Scientist: The target is a carboxymuconolactone decarboxylase family protein from Actinomycetes.

Target sequence: MTRMSIGEINRTAYANVARMDTYCREALGAELYDLIKLRASIVNGCGFCVDMHSTDLAAMGMPWRKIIAVSAWQHAGALFDDRERSVFALTDAVTRIGPDSVTDEIWDAVAAHFDAEAIGDLLVAISTINVWNRLAISTETVPVVDGSGDAGESGDSGGAPATPAP

Starting minibinder: NSDSNYDRDEVERVLRIMLRRLDRQVRMPPKNRERVRRIIERVLEMVREGASGEDIFEVLEQVKPLLSYKQQRKYYEIWYLLQ

Structure prediction before any mutation:
Amino acid sequence: MTRMSIGEINRTAYANVARMDTYCREALGAELYDLIKLRASIVNGCGFCVDMHSTDLAAMGMPWRKIIAVSAWQHAGALFDDRERSVFALTDAVTRIGPDSVTDEIWDAVAAHFDAEAIGDLLVAISTINVWNRLAISTETVPVVDGSGDAGESGDSGGAPATPAP
Amino acid sequence: NSDSNYDRDEVERVLRIMLRRLDRQVRMPPKNRERVRRIIERVLEMVREGASGEDIFEVLEQVKPLLSYKQQRKYYEIWYLLQ
């Protein structure tokens, strides 16, 4: 149960965040953007967001072992390549933003894989998911777990919940 | 609308995203999923025919109670574009 619906009460603000979200998904692609969203959501402790983005990645075909390993990406070995690691490091630094959080090492690692426009898009994407995390956590928005009908209909499909994404 | 106060290409683009994602809504009852599909398809046709933003949104709001949180984001995005 949520404290309030930002989408119903603050429509213009919510719509603008949704438009930024759409831009980010198109600019970075669904997989990379959902990895950013999952990582930021883990760092911020947004259960609603973690549920959404982990199931989105699974629906794209990412193995659950790789999805779960996002929580411990620094020590997940070859489950992530250097490009993915650079994005996670930037995601952590921007999510836990402070005057010195985005170090030259983090910047150089991202710059080895992304041009200036893409780095700008990464920064905007990390910022956008942090907006969603703050809104969800502050309003006490939680995962929908009333899946009694949904869980029964697929039986052994192995299907993740279909609800989330972008 | 006949006034064309909204970006038809952008509204159509967002509506098509909603349609593509609808197939992934396995938790939505099939009857509700089909109703949402038909309403979005009707709205797409109205956009292509130059219907007013008010007429478009009046039809589109019929699906809001059936939408997931993620699809509601697209619904509000369209609302904004139609203003």
């Amino acid at each position: 149960m949520t404290r309030m619906s930002i989408g119903e009460i603050n429509r213009t603000a919510y719509a603008n965040v949704a438009r930024m979200d759409t831009y980010c998904r198109e600019a970075l692609g669904a997989e990379l953007y959902d990895l950013i969203k999952l990582r930021a959501s883990i760092v911020n402790g947004c259960g609603f967001c973690v549920d959404m983005h982990s199931t989105d990645l699974a629906a794209m075909g990412m193995p659950w072992r790789k999805i779960i390993a996002v929580s411990a990406w620094q020590h997940a070995g070859a489950l992530f390549d250097d490009r993915e690691r650079s994005v996670f490091a930037l995601t952590d630094a921007v999510t836990r933003i402070g005057p010195d959080s985005v170090t030259d090492e983090i910047w150089d690692a991202v710059a080895a894989h992304f041009d200036a426009e893409a780095i700008g898009d990464l920064l905007v994407a990390i910022s956008t998911i942090n907006v969603w995390n703050r809104l969800a956590i502050s309003t006490e928005t939680v995962p929908v777990v009333d899946g009694s009908g949904d869980a029964g209909e697929s039986g052994d499909s192995g299907g993740a919940p279909a609800t989330p994404a972008p | 609308n006949s006034d064309s106060n909204y970006d038809r290409d952008e509204v159509e683009r967002v509506l098509r995203i909603m349609l593509r994602r609808l197939d992934r809504q396995v938790r939505m009852p099939p009857k509700n999923r089909e109703r949402v599909r038909r309403i979005i398809e009707r709205v797409l046709e109205m956009v292509r025919e130059g219907a007013s933003g008010e007429d478009i949104f009046e039809v589109l709001e019929q699906v809001k109670p059936l939408l997931s949180y993620k699809q509601q984001r697209k619904y509000y995005e369209i609302w904004y574009l139609l203003q």

Colleague: Every structure and binding effect here is a computational prediction, not a measurement.

Scientist: The first variant changes the binder's R to K at position 13, R to F at 21 and K to V at 74. What happens?

Colleague: The start has no reliable placement on the target, so their original contacts are unknown. Predicted binding is reduced. The variant doesn't settle either, leaving no contacts to explain why.

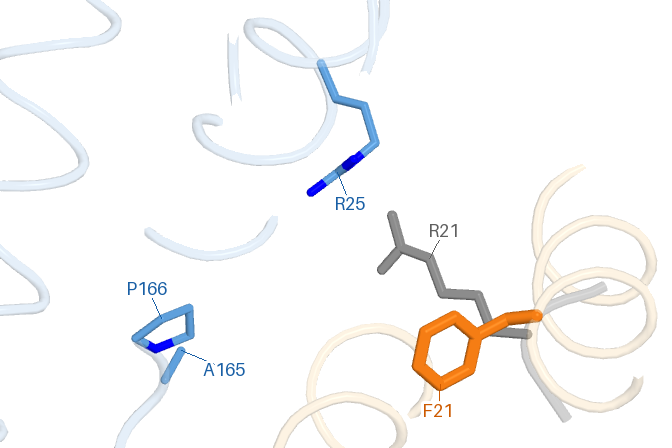
R to F at position 21 near target R25, A165 and P166, with the old side chain gray, the new orange and target residues blue. The close-ups each come from a single predicted structure, whose polar contacts are dashed; the discussion ignores those that don't recur across predictions.

Scientist: From the same start, what about R to K at position 13, R to E at 20 and E to L at 77?

Colleague: Predicted binding is improved, making this the running best. A defined pose appears, with binder K13 and E20 forming salt bridges to target E26 and R25, and binder L77 against target A18 and R19. Complementary charges and nonpolar contact plausibly share the credit.

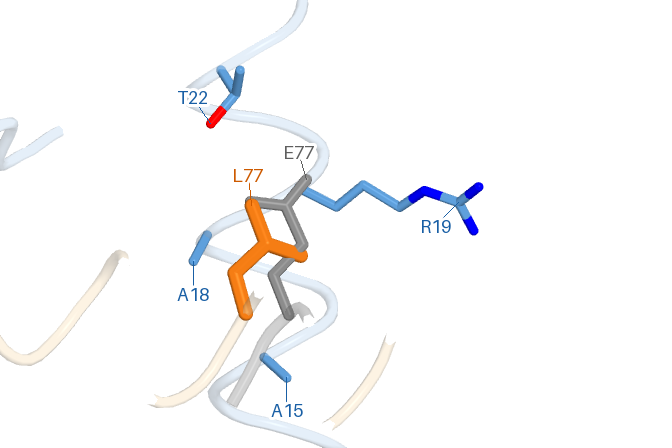
E to L at position 77, with target A15, A18, R19 and T22.

Scientist: Next come Q to W at position 72, Y to S at 76 and L to Q at 77, all in helix 4.

Colleague: Binder Q72 grazes target P161, L77 sits as described, and Y76 lies against target G7, E8, R11 and Y14, hydrogen bonding to E8. The predicted loss is large, and the pose becomes uncertain. Replacing a ring and a leucine with polar groups probably removes useful packing, though tryptophan's bulk could contribute.

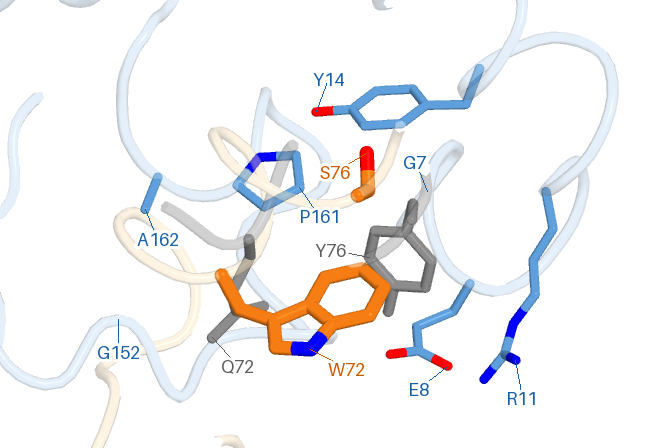
Y to S at position 76 and Q to W at 72, overlaid on the earlier pose near target R11, Y14 and P161.

Scientist: And L to R at position 67 with Y to D at 69?

Colleague: Binder L67, in a loop, skims target D150 through E153, while Y69 rests on target F48 and nearby loop residues. The pair is expected to hurt. The binder shifts and both replacements make only glancing contact, so aspartate may be too short to cover F48.

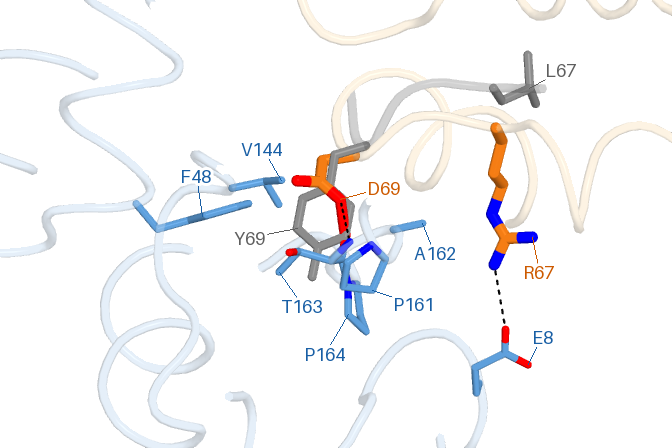
Y to D at position 69 and L to R at 67, with target E8, F48 and V144.

Scientist: How about R to K at position 21 with L to Q at 81?

Colleague: Binder R21 pairs with target D56 but sits near the like-charged target R25; binder L81 brushes target R19. The modelled interaction gets much weaker, with no dependable pose. Those contacts don't explain so large a drop.

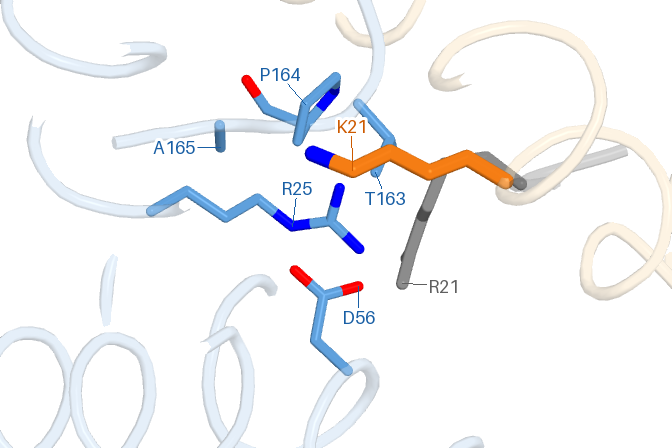
R to K at position 21, overlaid on the earlier pose near target R25 and D56.

Scientist: Suppose we take Y to E at position 69 and K to Q at 74.

Colleague: The tyrosine covers target F48, and the lysine bridges to target D21. Predicted binding is essentially unchanged, so the running best stays. In a shifted pose, binder E69 still meets F48, while Q74 has no steady partner. Neither the ring nor that bridge seems essential.

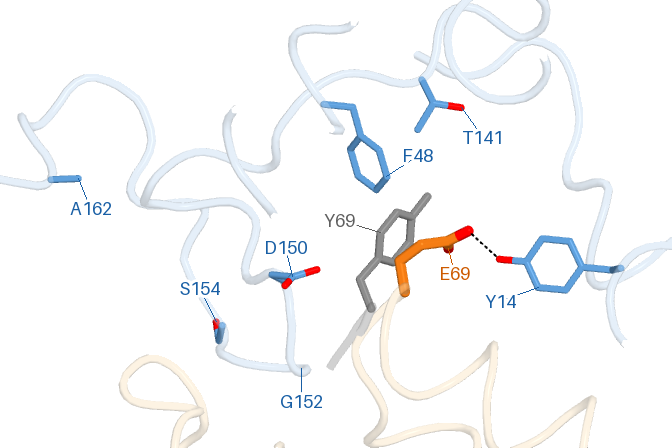
Y to E at position 69, with target Y14, F48 and T141.

Scientist: What of R to Y at position 24 and P to K at 29?

Colleague: Binder R24, in helix 1, leans on target A59; P29, in a loop, has no lasting contact. This is a predicted gain and the new running best. The pose moves, but binder Y24 and K29 only graze target A59 and D156, leaving the reason unclear.

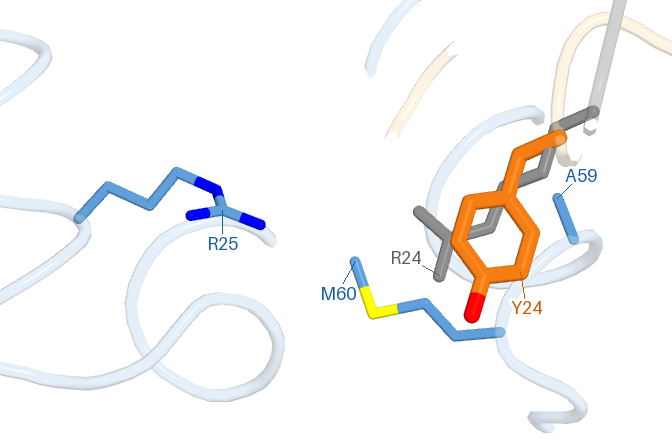
R to Y at position 24, with target R25, A59 and M60.

Scientist: Then N to H at position 32 with Y to E at 69?

Colleague: Binder N32 has no stable partner, and Y69 lies on target F48. These edits are predicted to impair binding. Binder E69 turns to the backbone of target D150 and A151, and binder K64 and K70 lose their bridges to target E8 and D34. New bridges form elsewhere but apparently don't compensate.

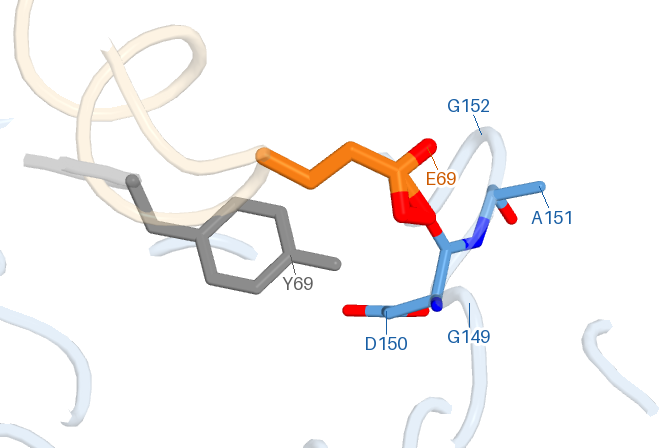
Y to E at position 69 near target D150 and A151, with the old binder overlaid on the new pose.

Scientist: What about E to R at position 45 and I to V at 78?

Colleague: Neither original holds onto the target. Predicted binding is reduced. The replacements make no steady contact either, but the binder moves and its K70 loses target D34, suggesting an indirect effect.

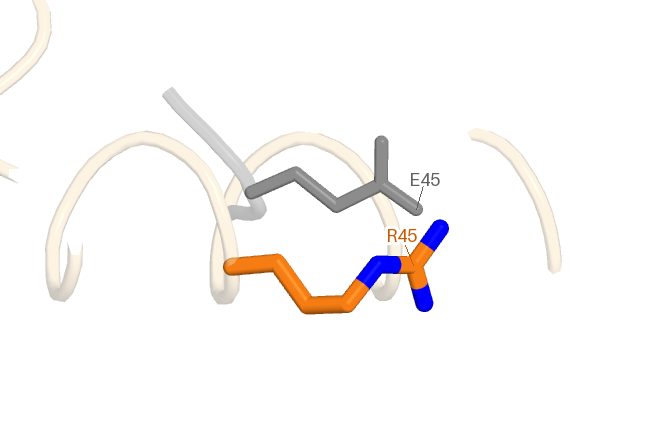
E to R at position 45, with no target residue close enough to draw.

Scientist: And I to L at position 17 with Y to E at 69?

Colleague: Binder I17 lightly touches target T22, R25 and E26, and Y69 contacts target F48. The modelled interaction gets weaker. Binder L17 settles against T22, but E69 leaves F48. The bridges to target E8 and D34 break again, which may be the cost.

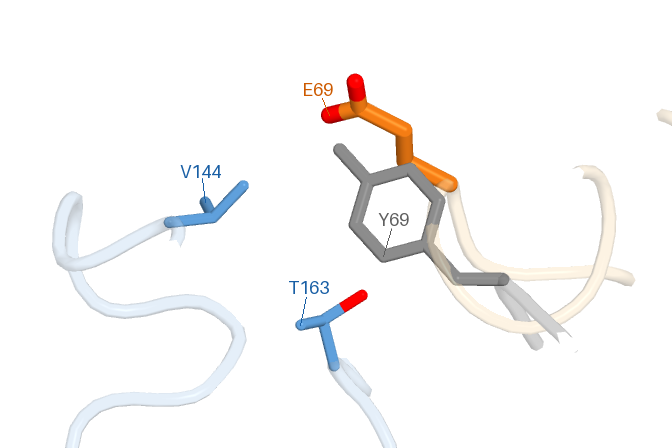
Y to E at position 69 near target V144 and T163, with the old binder overlaid on the new pose.

Scientist: Now take E to K at position 10, Y to L at 69 and Y to E at 76.

Colleague: Binder E10 bridges to target R19, Y69 meets target F48, and Y76 spans the target's G7 to Y14 patch. This is expected to hurt badly, and no reliable pose remains. Lysine near target R19 and glutamate near target E8 could both be repelled, and the latter also sacrifices a ring.

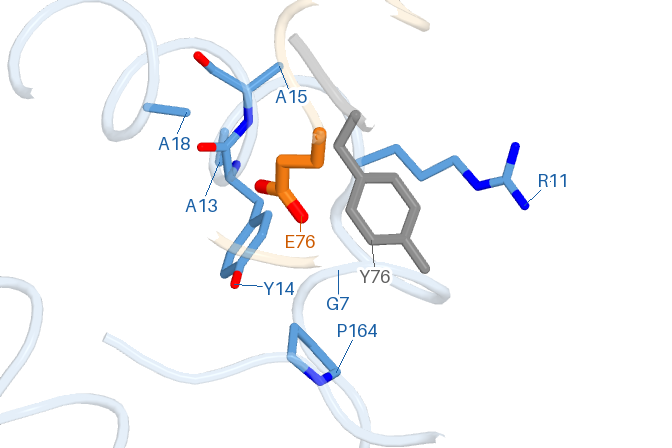
Y to E at position 76, overlaid on the earlier pose near target G7, R11 and Y14.

Scientist: How do L to E at position 67, R to Q at 73 and Y to F at 76 fare?

Colleague: Binder L67 has no steady contact, R73 lies against target Y14, M52 and W132, and Y76 hydrogen bonds to target E8. The result is a predicted loss. Binder F76 keeps its packing but lacks the hydroxyl for that bond, and Q73 leaves M52. Either could matter.

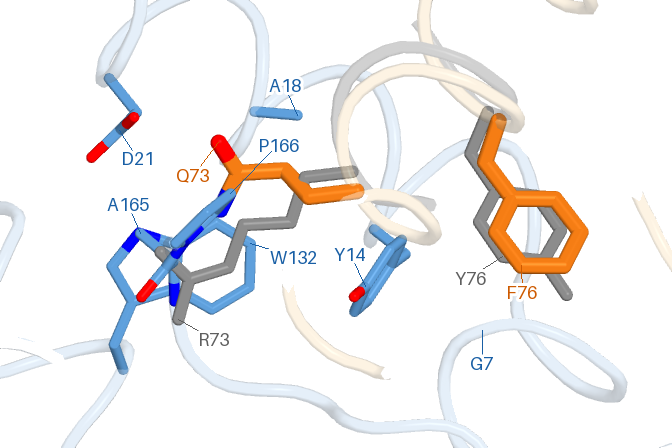
R to Q at position 73 and Y to F at 76, with target G7, Y14 and W132.

Scientist: Next, R to Y at position 21 and I to A at 39.

Colleague: Binder R21 still sits between target D56 and R25, while I39 has no regular partner. The modelled interaction gets stronger, and this becomes the running best. Binder Y21 skims R25, and the shifted pose brings binder Y69 onto target M52. Relieving charge repulsion may help, though phenylalanine at 21 brought no predicted gain alongside other edits.

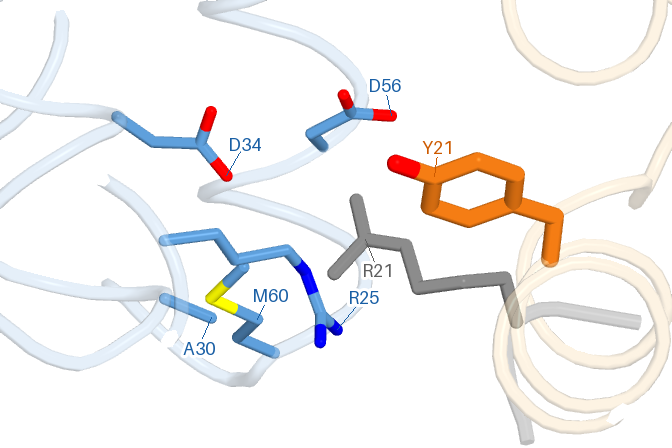
R to Y at position 21, with target R25, D56 and M60.

Scientist: What about Y to E at position 69 with R to Q at 73?

Colleague: Binder Y69 now covers target F48, M52 and T141; R73 lies along target Y14, M52 and W132. Predicted binding is sharply reduced. Binder E69 moves to target P161, and Q73 hydrogen bonds to Y14. Both abandon M52, so uncovering this hydrophobic patch is a likely cause.

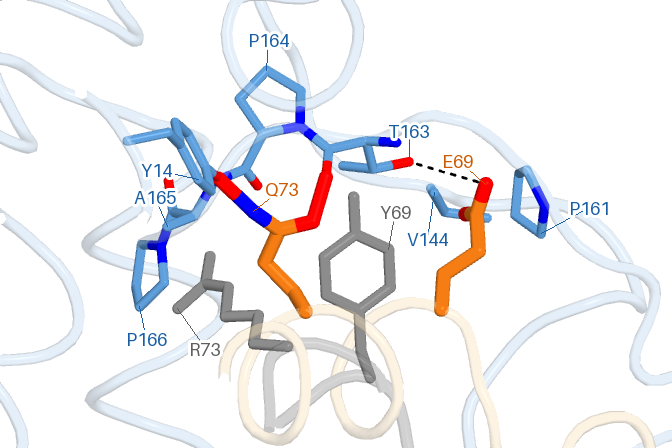
R to Q at position 73 and Y to E at 69 near target Y14 and P161, with the old binder overlaid on the new pose.

Scientist: And I to V at position 78 alone?

Colleague: The isoleucine has no persistent target contact. Predicted binding is about unchanged, and the edit isn't kept. Valine has none either, so a methyl group here seems to matter little, despite a shift in pose.

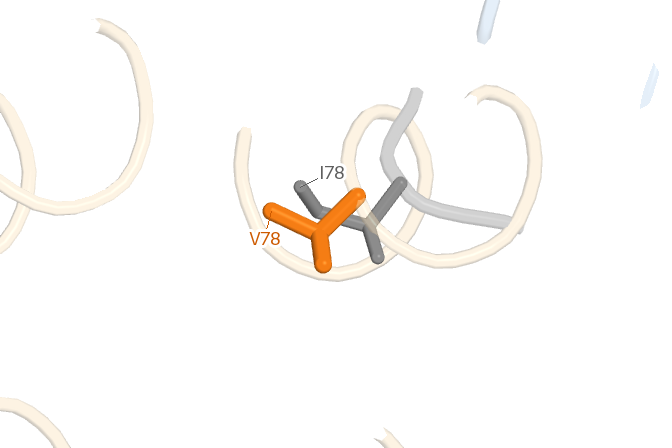
I to V at position 78, with no target residue within drawing range.

Scientist: What does K to M at position 74 do?

Colleague: The lysine bridges to target D21 and hydrogen bonds to target T22. The edit is expected to help, and it joins the running best. Methionine nestles against T22, while binder I17 closes on T22 and binder Y21 and Y24 engage target R25. Nonpolar contact and a better-seated helix 1 seem to outweigh the lost polar bonds.

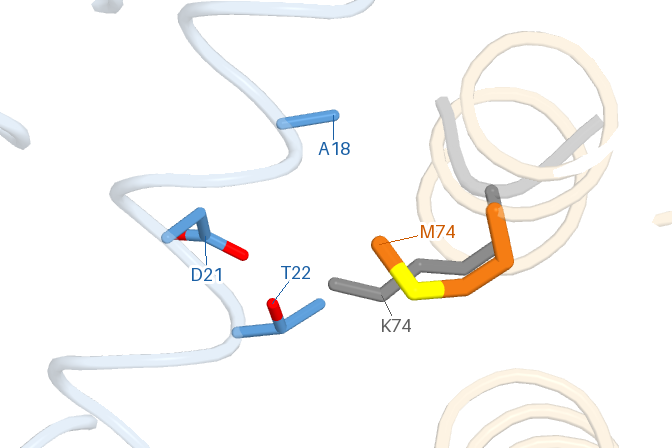
K to M at position 74, with target A18, D21 and T22.

Scientist: And Y to E at position 69 by itself?

Colleague: The ring now touches target F48, M52, V144, P161 and A165. Predicted binding holds about level, and tyrosine stays. Glutamate keeps F48 and M52 and hydrogen bonds to target Y14, which suggests that covering the patch matters more than having a ring.

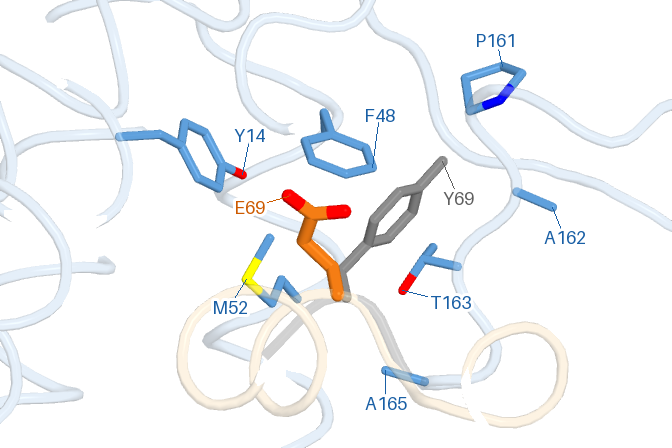
Y to E at position 69, with target Y14, F48 and M52.

Scientist: How about E to K at position 20 and K to L at 70?

Colleague: Binder E20 pairs with target R25. Binder K70 bridges to target D34 and D56 and hydrogen bonds to target H53. The combination is predicted to impair binding. Binder K20 switches to target E26, and L70 rests against R25. Leucine cannot replace the lysine's polar bonds, probably part of the cost.

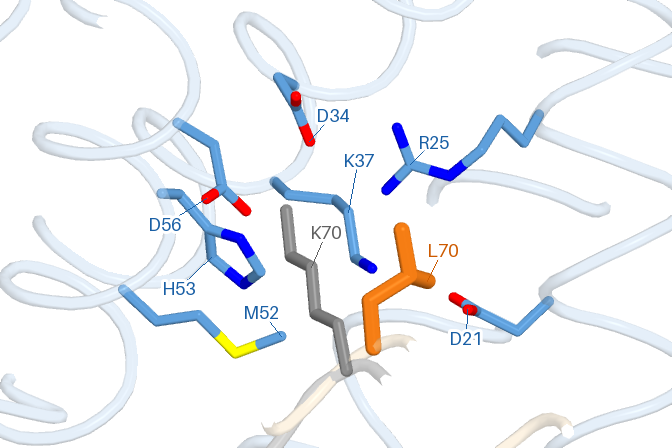
K to L at position 70, with target R25, D34, H53 and D56.

Scientist: Which design is best overall?

Colleague: The one carrying K13, E20, Y21, Y24, K29, A39, M74 and L77. Its predicted binding is greatly improved over the start, with a confidently modelled interface.

Final binder: NSDSNYDRDEVEKVLRIMLEYLDYQVRMKPKNRERVRRAIERVLEMVREGASGEDIFEVLEQVKPLLSYKQQRMYYLIWYLLQ

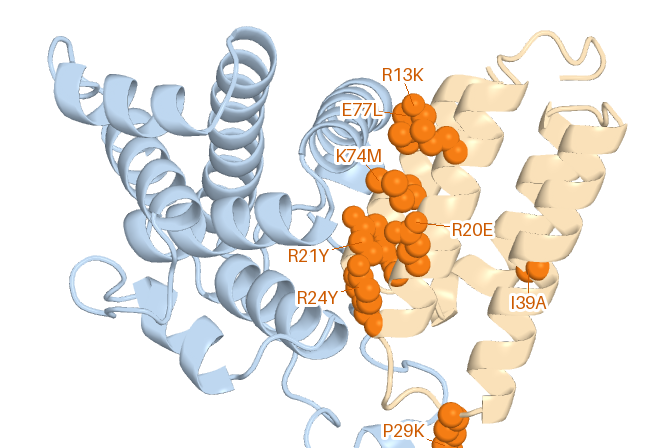
The final complex, with the target pale blue, the binder pale orange and side chains differing from the start as orange spheres.

Scientist: So what does this target want from a binder?

Colleague: The predictions favor an interface carried mainly by helices 1 and 4, though most evidence comes from combined edits. On helix 1, they favor acids at 10 and 20 for target R19 and R25, lysine at 13 beside target E26, and tyrosines at 21 and 24 around R25.

On helix 4, they favor lysine at 70 for target D34 and D56, arginine at 73 along target Y14, M52 and W132, and tyrosine at 76 for packing and a hydrogen bond to target E8. Nonpolar side chains suit 74, against target T22, and 77, against target A18 and R19. Position 69 accepts tyrosine or glutamate when it stays on target F48.

The predictions argue against reversing the charges at 10 and 20, removing those at 70 and 73, losing the ring at 76, or uncovering target F48 and M52.